Client: The target is a bacterial plasmid maintenance system killer protein. Its sequence: MIKNFACKETEKIFNRRISLKLPRDIQKTARRKLEILEGAEILMDLRIPPNNHLEKLSKDRNGQYSIRINDQWRICFEWRGGDAYNVEIVDYH

My starting antibody Fv: VH: QVQLVQSGAEVKKPGASVKVSCKASGYTFTSAADNWMRQAPGQGLEWMGWILIISGVTTYADKFQGRVTFTLDTSISTAYMELSRLRSDDTAVYYCARYPLGEDGIVKGLDIWGQGTLVTVSS VL: DVVMTQSPLSLPVTLGQPASISCRSSQSLLDGQGKNYLHWYLQKPGQSPQLLIYLASNRFSGVPDRFSGSGSGTDFTLKISRVEAEDVGVYYCMQGYDEALTFGQGTKLEIK

In silico complex, binder last:
Amino acid sequence: MIKNFACKETEKIFNRRISLKLPRDIQKTARRKLEILEGAEILMDLRIPPNNHLEKLSKDRNGQYSIRINDQWRICFEWRGGDAYNVEIVDYH
Amino acid sequence: QVQLVQSGAEVKKPGASVKVSCKASGYTFTSAADNWMRQAPGQGLEWMGWILIISGVTTYADKFQGRVTFTLDTSISTAYMELSRLRSDDTAVYYCARYPLGEDGIVKGLDIWGQGTLVTVSS
Amino acid sequence: DVVMTQSPLSLPVTLGQPASISCRSSQSLLDGQGKNYLHWYLQKPGQSPQLLIYLASNRFSGVPDRFSGSGSGTDFTLKISRVEAEDVGVYYCMQGYDEALTFGQGTKLEIK
Repeated sequence: MIKNFACKETEKIFNRRISLKLPRDIQKTARRKLEILEGAEILMDLRIPPNNHLEKLSKDRNGQYSIRINDQWRICFEWRGGDAYNVEIVDYH
Repeated sequence: QVQLVQSGAEVKKPGASVKVSCKASGYTFTSAADNWMRQAPGQGLEWMGWILIISGVTTYADKFQGRVTFTLDTSISTAYMELSRLRSDDTAVYYCARYPLGEDGIVKGLDIWGQGTLVTVSS
Repeated sequence: DVVMTQSPLSLPVTLGQPASISCRSSQSLLDGQGKNYLHWYLQKPGQSPQLLIYLASNRFSGVPDRFSGSGSGTDFTLKISRVEAEDVGVYYCMQGYDEALTFGQGTKLEIK
């Protein structure tokens, strides 16, 4: 389950609200990926479907994971005890 | 033995709906995504979308958005595809295929396909 | 959507000779971990598609070693070293990288 968000715009999208700060063309996909994250029970669940491109991050985001929205945007999060923390839509180009 | 068994052929009139079932056996149903494809006579394969079994989250191809619905009955390990407002160009063989969570963590594409369901739309 | 382009679309082959099928994608299928999300399927006459090659180059279980896949990024190739009668059918490439899965047009392999 998602336990908290690192940004207000990500939380808006999860709650089926439109963000005026994020590109409109990613918001439907972003919400779907957040729903996948919410429904995951173990980290490996996020490898389905494979186009999530689950990745363990390093450097500035060491200890975090990401799943893909498109080539530019990702959802970053921390995973602990079956839950996602500090969930954030990130410009990752 | 791992398999997907689909419901039988259907004949429909334009404007009707069709619901195709896809029953899974021989694997843990919740460890995969169920994908739907179709193939019109003499044509290639076309992806319609998927449903993630563990959560029920759906993705529909843009072409089918608003006309297709995927559902699950996890008590009988069965996925369903319903296509509404049928047209003659919806005549096709409809396939389900699984996207498994591999025990080794390796993604292997659509590894098991159902036998196909012919849907004929004619007046 | 990612456009997948196969060539040739029709491939008549003499029994026992090699065959080669090209697949190109409109964008890279290579992820940050070096995996190419490109899969090959064979649809034999009257049958459902069956997986041959996954992640560009890995043979699926039970697939003969005369089948091989190669390529990276946007350009991929399926090769059959010695075509047999049972290889007749339509070959499809599919990308699994993007949100929408897409197939190539298909390559019909026939024995001439």

Where does it sit on the target?

Consultant: On a largely helical surface, where target I36, M44, I48, P49 and P50 offer nonpolar packing, with H53 and the basic R32, K33, R47 and R68 nearby. Numbering runs sequentially along each chain, and antibody residues carry VH or VL. Every structure and binding outcome here is computed, not measured.

Client: With the start as the template, is the VH T58A, VL E99Y variant a poorer binder?

Consultant: Yes, it is predicted to be far poorer. VL E99, in CDR-L3, forms salt bridges with target R32 and K33. Tyrosine hydrogen-bonds to R32 and touches P49, but cannot pair with either charge. The pose shifts, and VH W50 and VH L52 lose their nonpolar contacts. VH T58 only grazes the target, so the lost charge is the likelier cause.

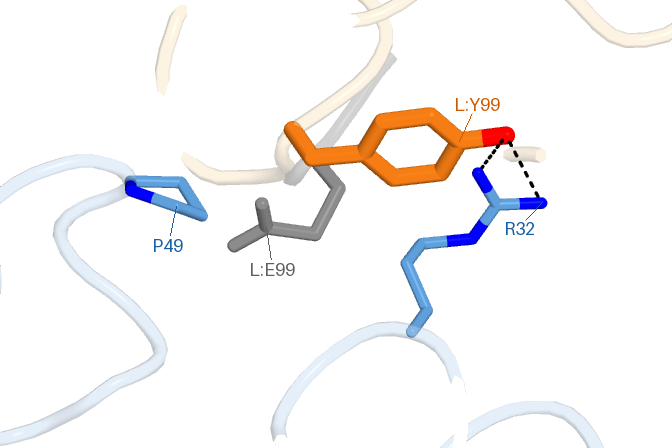
VL E99Y near target R32 and P49, with the old binder laid onto the new pose, the old side chain gray, the new one orange and target residues blue. Throughout, dashed lines are the polar contacts of just the one model drawn; the text follows the consensus of the predictions, so the two can differ.

Client: If I introduce VH I54V and VL Y97R, does binding go down?

Consultant: Yes, predicted binding drops sharply, and no reliable pose emerges. In the template, VH I54 touches target E41, while VL Y97 lies against H53 and R68. An arginine beside target R68 may be repelled, though the shortened VH side chain could also matter.

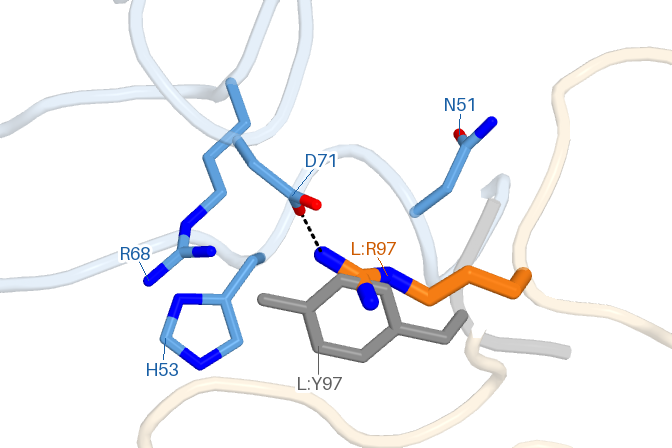
VL Y97R with target N51, H53, R68 and D71.

Client: Classify VL G32S with VL Y37F as affinity-enhancing, affinity-reducing or neutral.

Consultant: Affinity-enhancing in the prediction, and both CDR-L1 edits enter the template. Serine hydrogen-bonds to target E55, where glycine has no steady contact. Phenylalanine keeps tyrosine's packing against target P50 and H53, so the hydroxyl looks dispensable. The new hydrogen bond may explain the gain, but neither edit is tested alone.

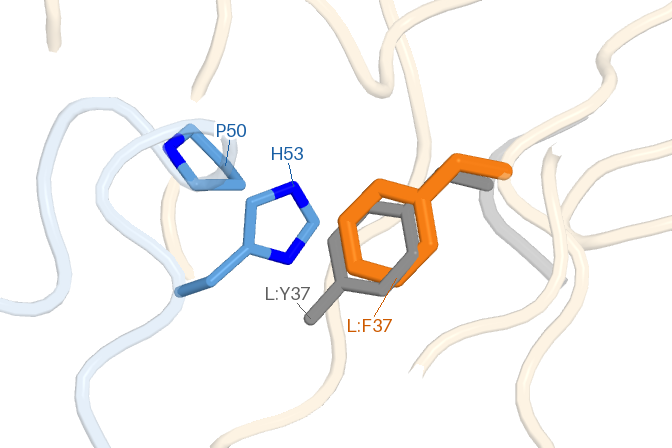
VL Y37F beside target P50 and H53.

Client: Does VH Y99W with VL G96D weaken or strengthen binding?

Consultant: It greatly strengthens predicted binding, and both edits join the template. In CDR-H3, tyrosine reaches only target P50, whereas the larger tryptophan spans I48, P49 and P50. In CDR-L3, aspartate rests against target P50, where glycine merely brushes N51. VL Q33 also gains a hydrogen bond to the target L54 backbone, although VH G105 loses its bond to R47. Together, the edits plausibly enclose the proline patch more fully.

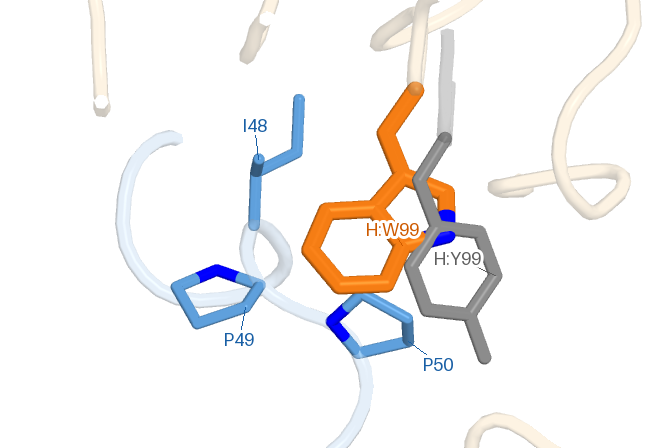
VH Y99W with target I48, P49 and P50.

Client: Is VH V57Y with VH L101F better, worse or the same as the template?

Consultant: Much worse, as modelled. VH V57 touches target R32, E35 and I36, and tyrosine loses R32. Phenylalanine meets the same target residues as leucine: M44, R47 and I48. The rings may fit less comfortably than branched side chains, but the contacts hardly explain so large a drop.

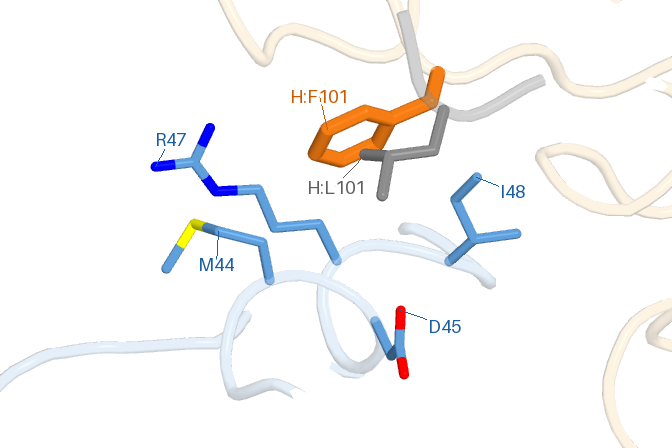
VH L101F among target M44, D45, R47 and I48.

Client: What's the binding outcome of VH T58E with VH V107Q?

Consultant: No meaningful shift is predicted, so the template stays. Either residue at VH 58 only skims target R32. VH V107 sits against target R47 and P50; glutamine keeps P50 and hydrogen-bonds to the side chain and backbone of R47. Packing lost by VH W99 and VH L101 may offset those bonds.

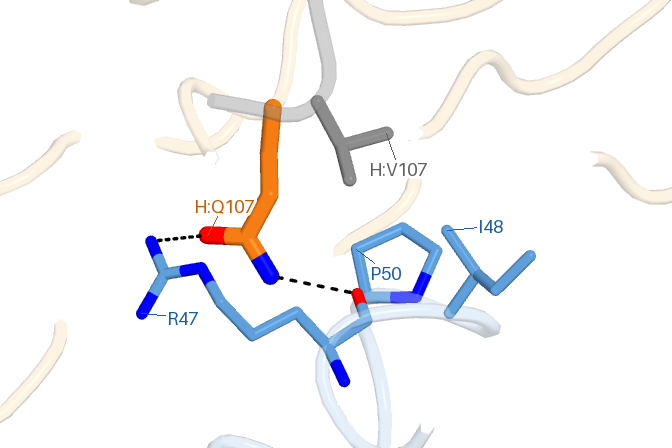
VH V107Q with target R47, I48 and P50.

Client: Is the VH W99Y, VL F37Y variant a poorer binder than the template?

Consultant: Yes, far poorer by prediction. Tyrosine at VH 99 retains target P50 but gives up I48 and P49, and VL Q33 loses its bond to L54. Either ring at VL 37 contacts target P50 and H53. That points toward the VH edit, although this trial cannot exclude a cost from the restored VL hydroxyl.

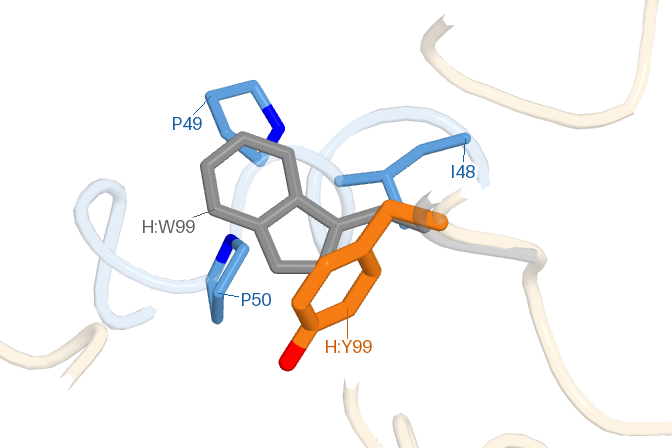
VH W99Y beside target I48, P49 and P50.

Client: So if I introduce VH G105D and VL L101K, does binding go down?

Consultant: Yes, computed binding falls steeply, leaving no trustworthy pose. VH G105 lies just within reach of target M44 and R47, where a side chain might crowd the interface or reshape CDR-H3. VL L101 has no steady target contact, so any harm from lysine may be indirect.

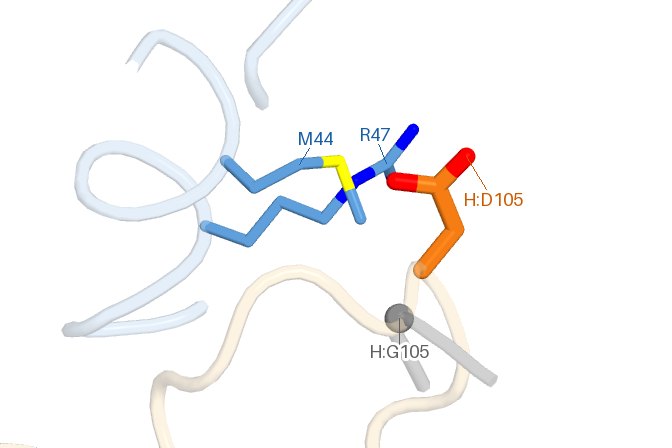
VH G105D near target M44 and R47, with the variant laid onto the template's pose.

Client: How would you classify VL F37D with VL D96H: enhancing, reducing or neutral?

Consultant: Strongly affinity-reducing in the model. The VL F37 ring covers target P50 and H53, while aspartate scarcely reaches H53. Histidine at VL 96 keeps the P50 contact, but VH L101 loses target R47 and I48. A small charged group is probably a poor substitute for a ring against proline, though histidine may share the blame.

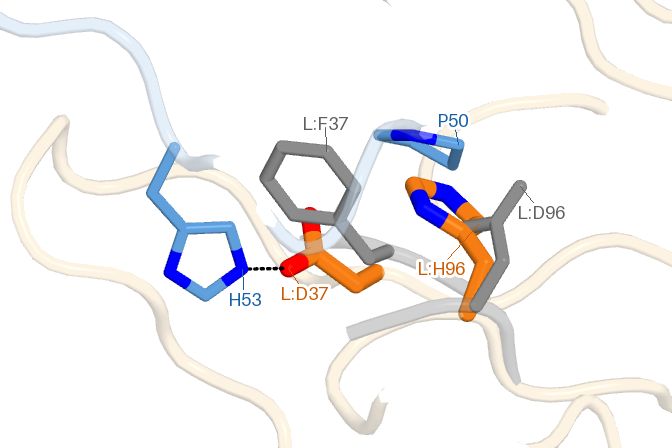
VL D96H and VL F37D with target P50 and H53.

Client: Do VH L52E and VH T58D weaken or strengthen binding?

Consultant: They are predicted to weaken it severely, and the antibody cannot be placed with confidence. VH L52, in CDR-H2, nestles against target I36 and I48, where burying a carboxylate should be costly. VH T58 is peripheral and accepts glutamate in an earlier trial, making VH L52E the stronger suspect.

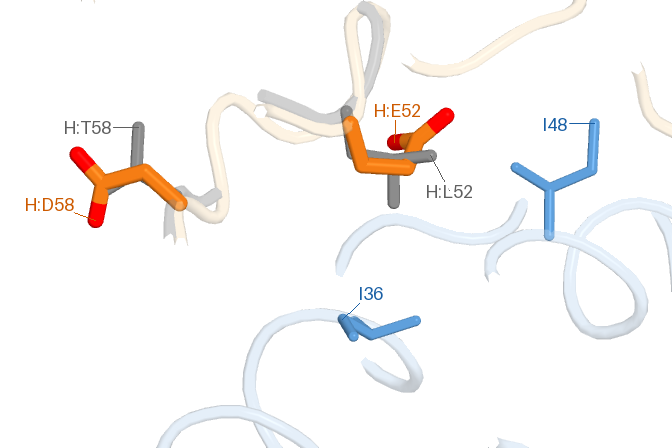
VH L52E and VH T58D with target I36 and I48, the variant laid onto the template's pose.

Client: Is VH S31W with VL E99W better, worse or the same?

Consultant: Far worse in the prediction, with a different pose. VH S31 only grazes target I48, and its replacement meets M44. Tryptophan at VL 99 lies against target R32 and P49, sacrificing the salt bridges to R32 and K33. This echoes VL E99Y and suggests that the basic patch wants an acid.

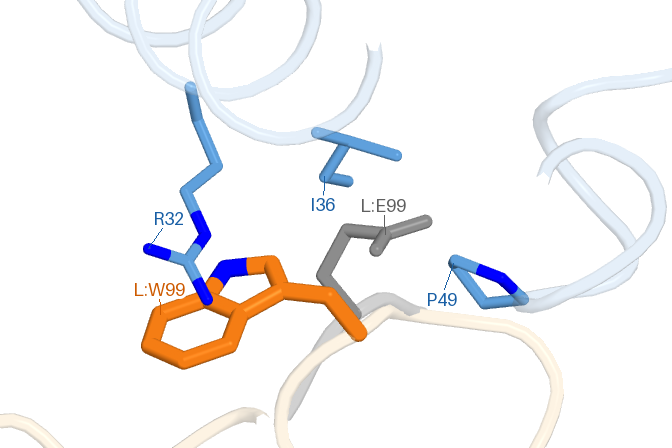
VL E99W with target R32, I36 and P49, the old binder laid onto the new pose.

Client: What's the outcome of VL D31S with VL D96N?

Consultant: A large reduction in predicted binding. In the template, VL D31 brushes target H53 and VL D96 rests on P50. The variant docks differently, with serine hydrogen-bonding to target E41 and asparagine just reaching I42. Both edits remove negative charge, which may help orient the antibody on this basic site.

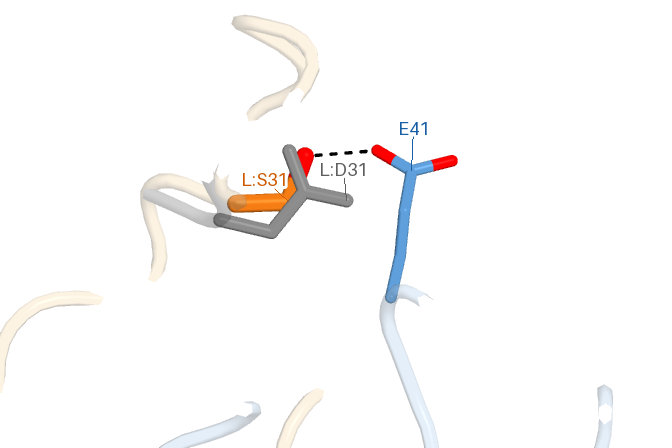
VL D31S beside target E41, with the old binder laid onto the new pose.

Client: Is the VH L101Y, VL D96F variant a poorer binder?

Consultant: Yes, it is expected to be much poorer. Tyrosine keeps leucine's contacts with target M44 and I48 but loses R47. Phenylalanine, like aspartate, touches target P50, yet VH W99 loses I48 and P49, and VH V107 loses R47. The added bulk may pry CDR-H3 away, and either ring could be responsible.

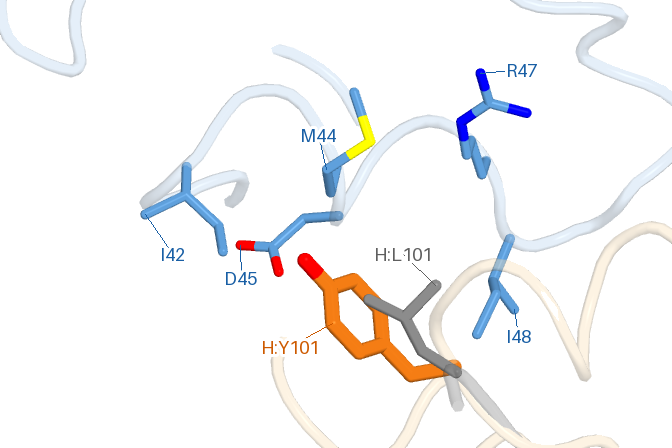
VH L101Y among target I42, M44, D45, R47 and I48.

Client: If I introduce VH W99I and VL E99D, does binding go down?

Consultant: No, predicted binding holds about steady, and the template is unchanged. Aspartate preserves the salt bridges to target R32 and K33 and adds a hydrogen bond to N51. Isoleucine touches only target P50, losing I48 and P49 just as tyrosine does. Broad coverage by VH 99 is therefore not always required: isoleucine may fit better than tyrosine, or aspartate may compensate.

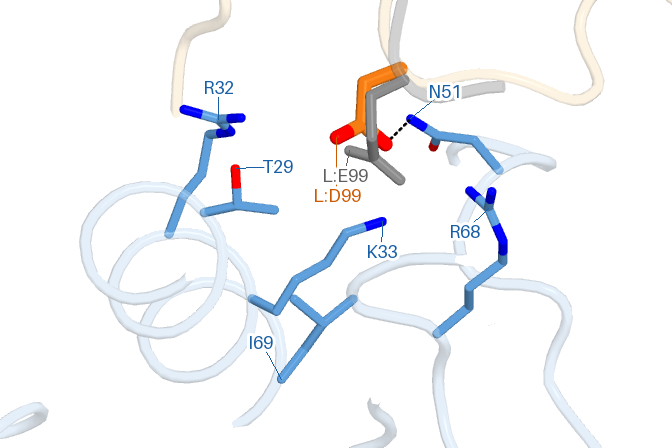
VL E99D with target T29, R32, K33, N51, R68 and I69.

Client: Classify VH D111S with VL S32R: enhancing, reducing or neutral?

Consultant: Affinity-enhancing as computed, and both edits enter the template. Arginine turns serine's hydrogen bond with target E55 into a salt bridge and lies against Y92, despite approaching the like-charged R74. VL D31 also gains a hydrogen bond to target H53. Neither residue at VH 111 makes steady target contact, so arginine offers the more direct explanation, though an indirect VH contribution remains possible.

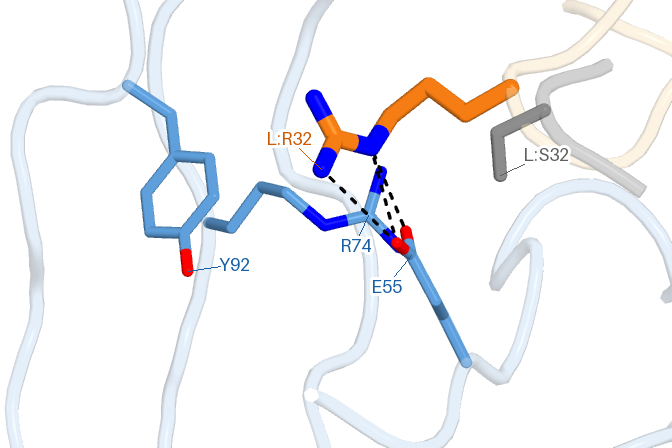
VL S32R with target E55, R74 and Y92.

Client: Which design ranks best overall?

Consultant: The one carrying VH Y99W and D111S with VL G32R, Y37F and G96D. It is predicted to bind far better than the start, with a confidently modelled interface. Its sequence: VH: QVQLVQSGAEVKKPGASVKVSCKASGYTFTSAADNWMRQAPGQGLEWMGWILIISGVTTYADKFQGRVTFTLDTSISTAYMELSRLRSDDTAVYYCARWPLGEDGIVKGLSIWGQGTLVTVSS VL: DVVMTQSPLSLPVTLGQPASISCRSSQSLLDRQGKNFLHWYLQKPGQSPQLLIYLASNRFSGVPDRFSGSGSGTDFTLKISRVEAEDVGVYYCMQDYDEALTFGQGTKLEIK

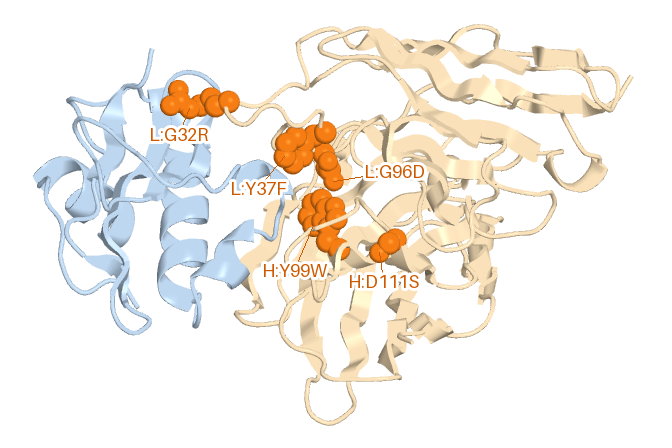
The whole final complex, with the target pale blue, the binder pale orange and side chains that differ from the start as orange spheres.

Client: What does this target want from a binder?

Consultant: The predictions favor nonpolar cover over target I36, M44 and I48 through P50. That means branched side chains at VH 52, 57 and 101, phenylalanine at VL 37, and tryptophan at VH 99, where isoleucine also serves alongside VL E99D.

Around that core, they favor complementary charge: an acid at VL 99 for target R32 and K33, VL D98 for R68, and arginine at VL 32 for E55. They also support keeping VL Y97 against target H53, the aspartates at VL 31 and 96, and glycine at VH 105. VH 58 and 107 appear more permissive.

They disfavor charges replacing the packing residues at VH 52, VL 37 and VL 97, and aromatic rings at VH 57, VH 101, VL 96 and VL 99. Because the edits come in pairs, each single-position preference remains an inference.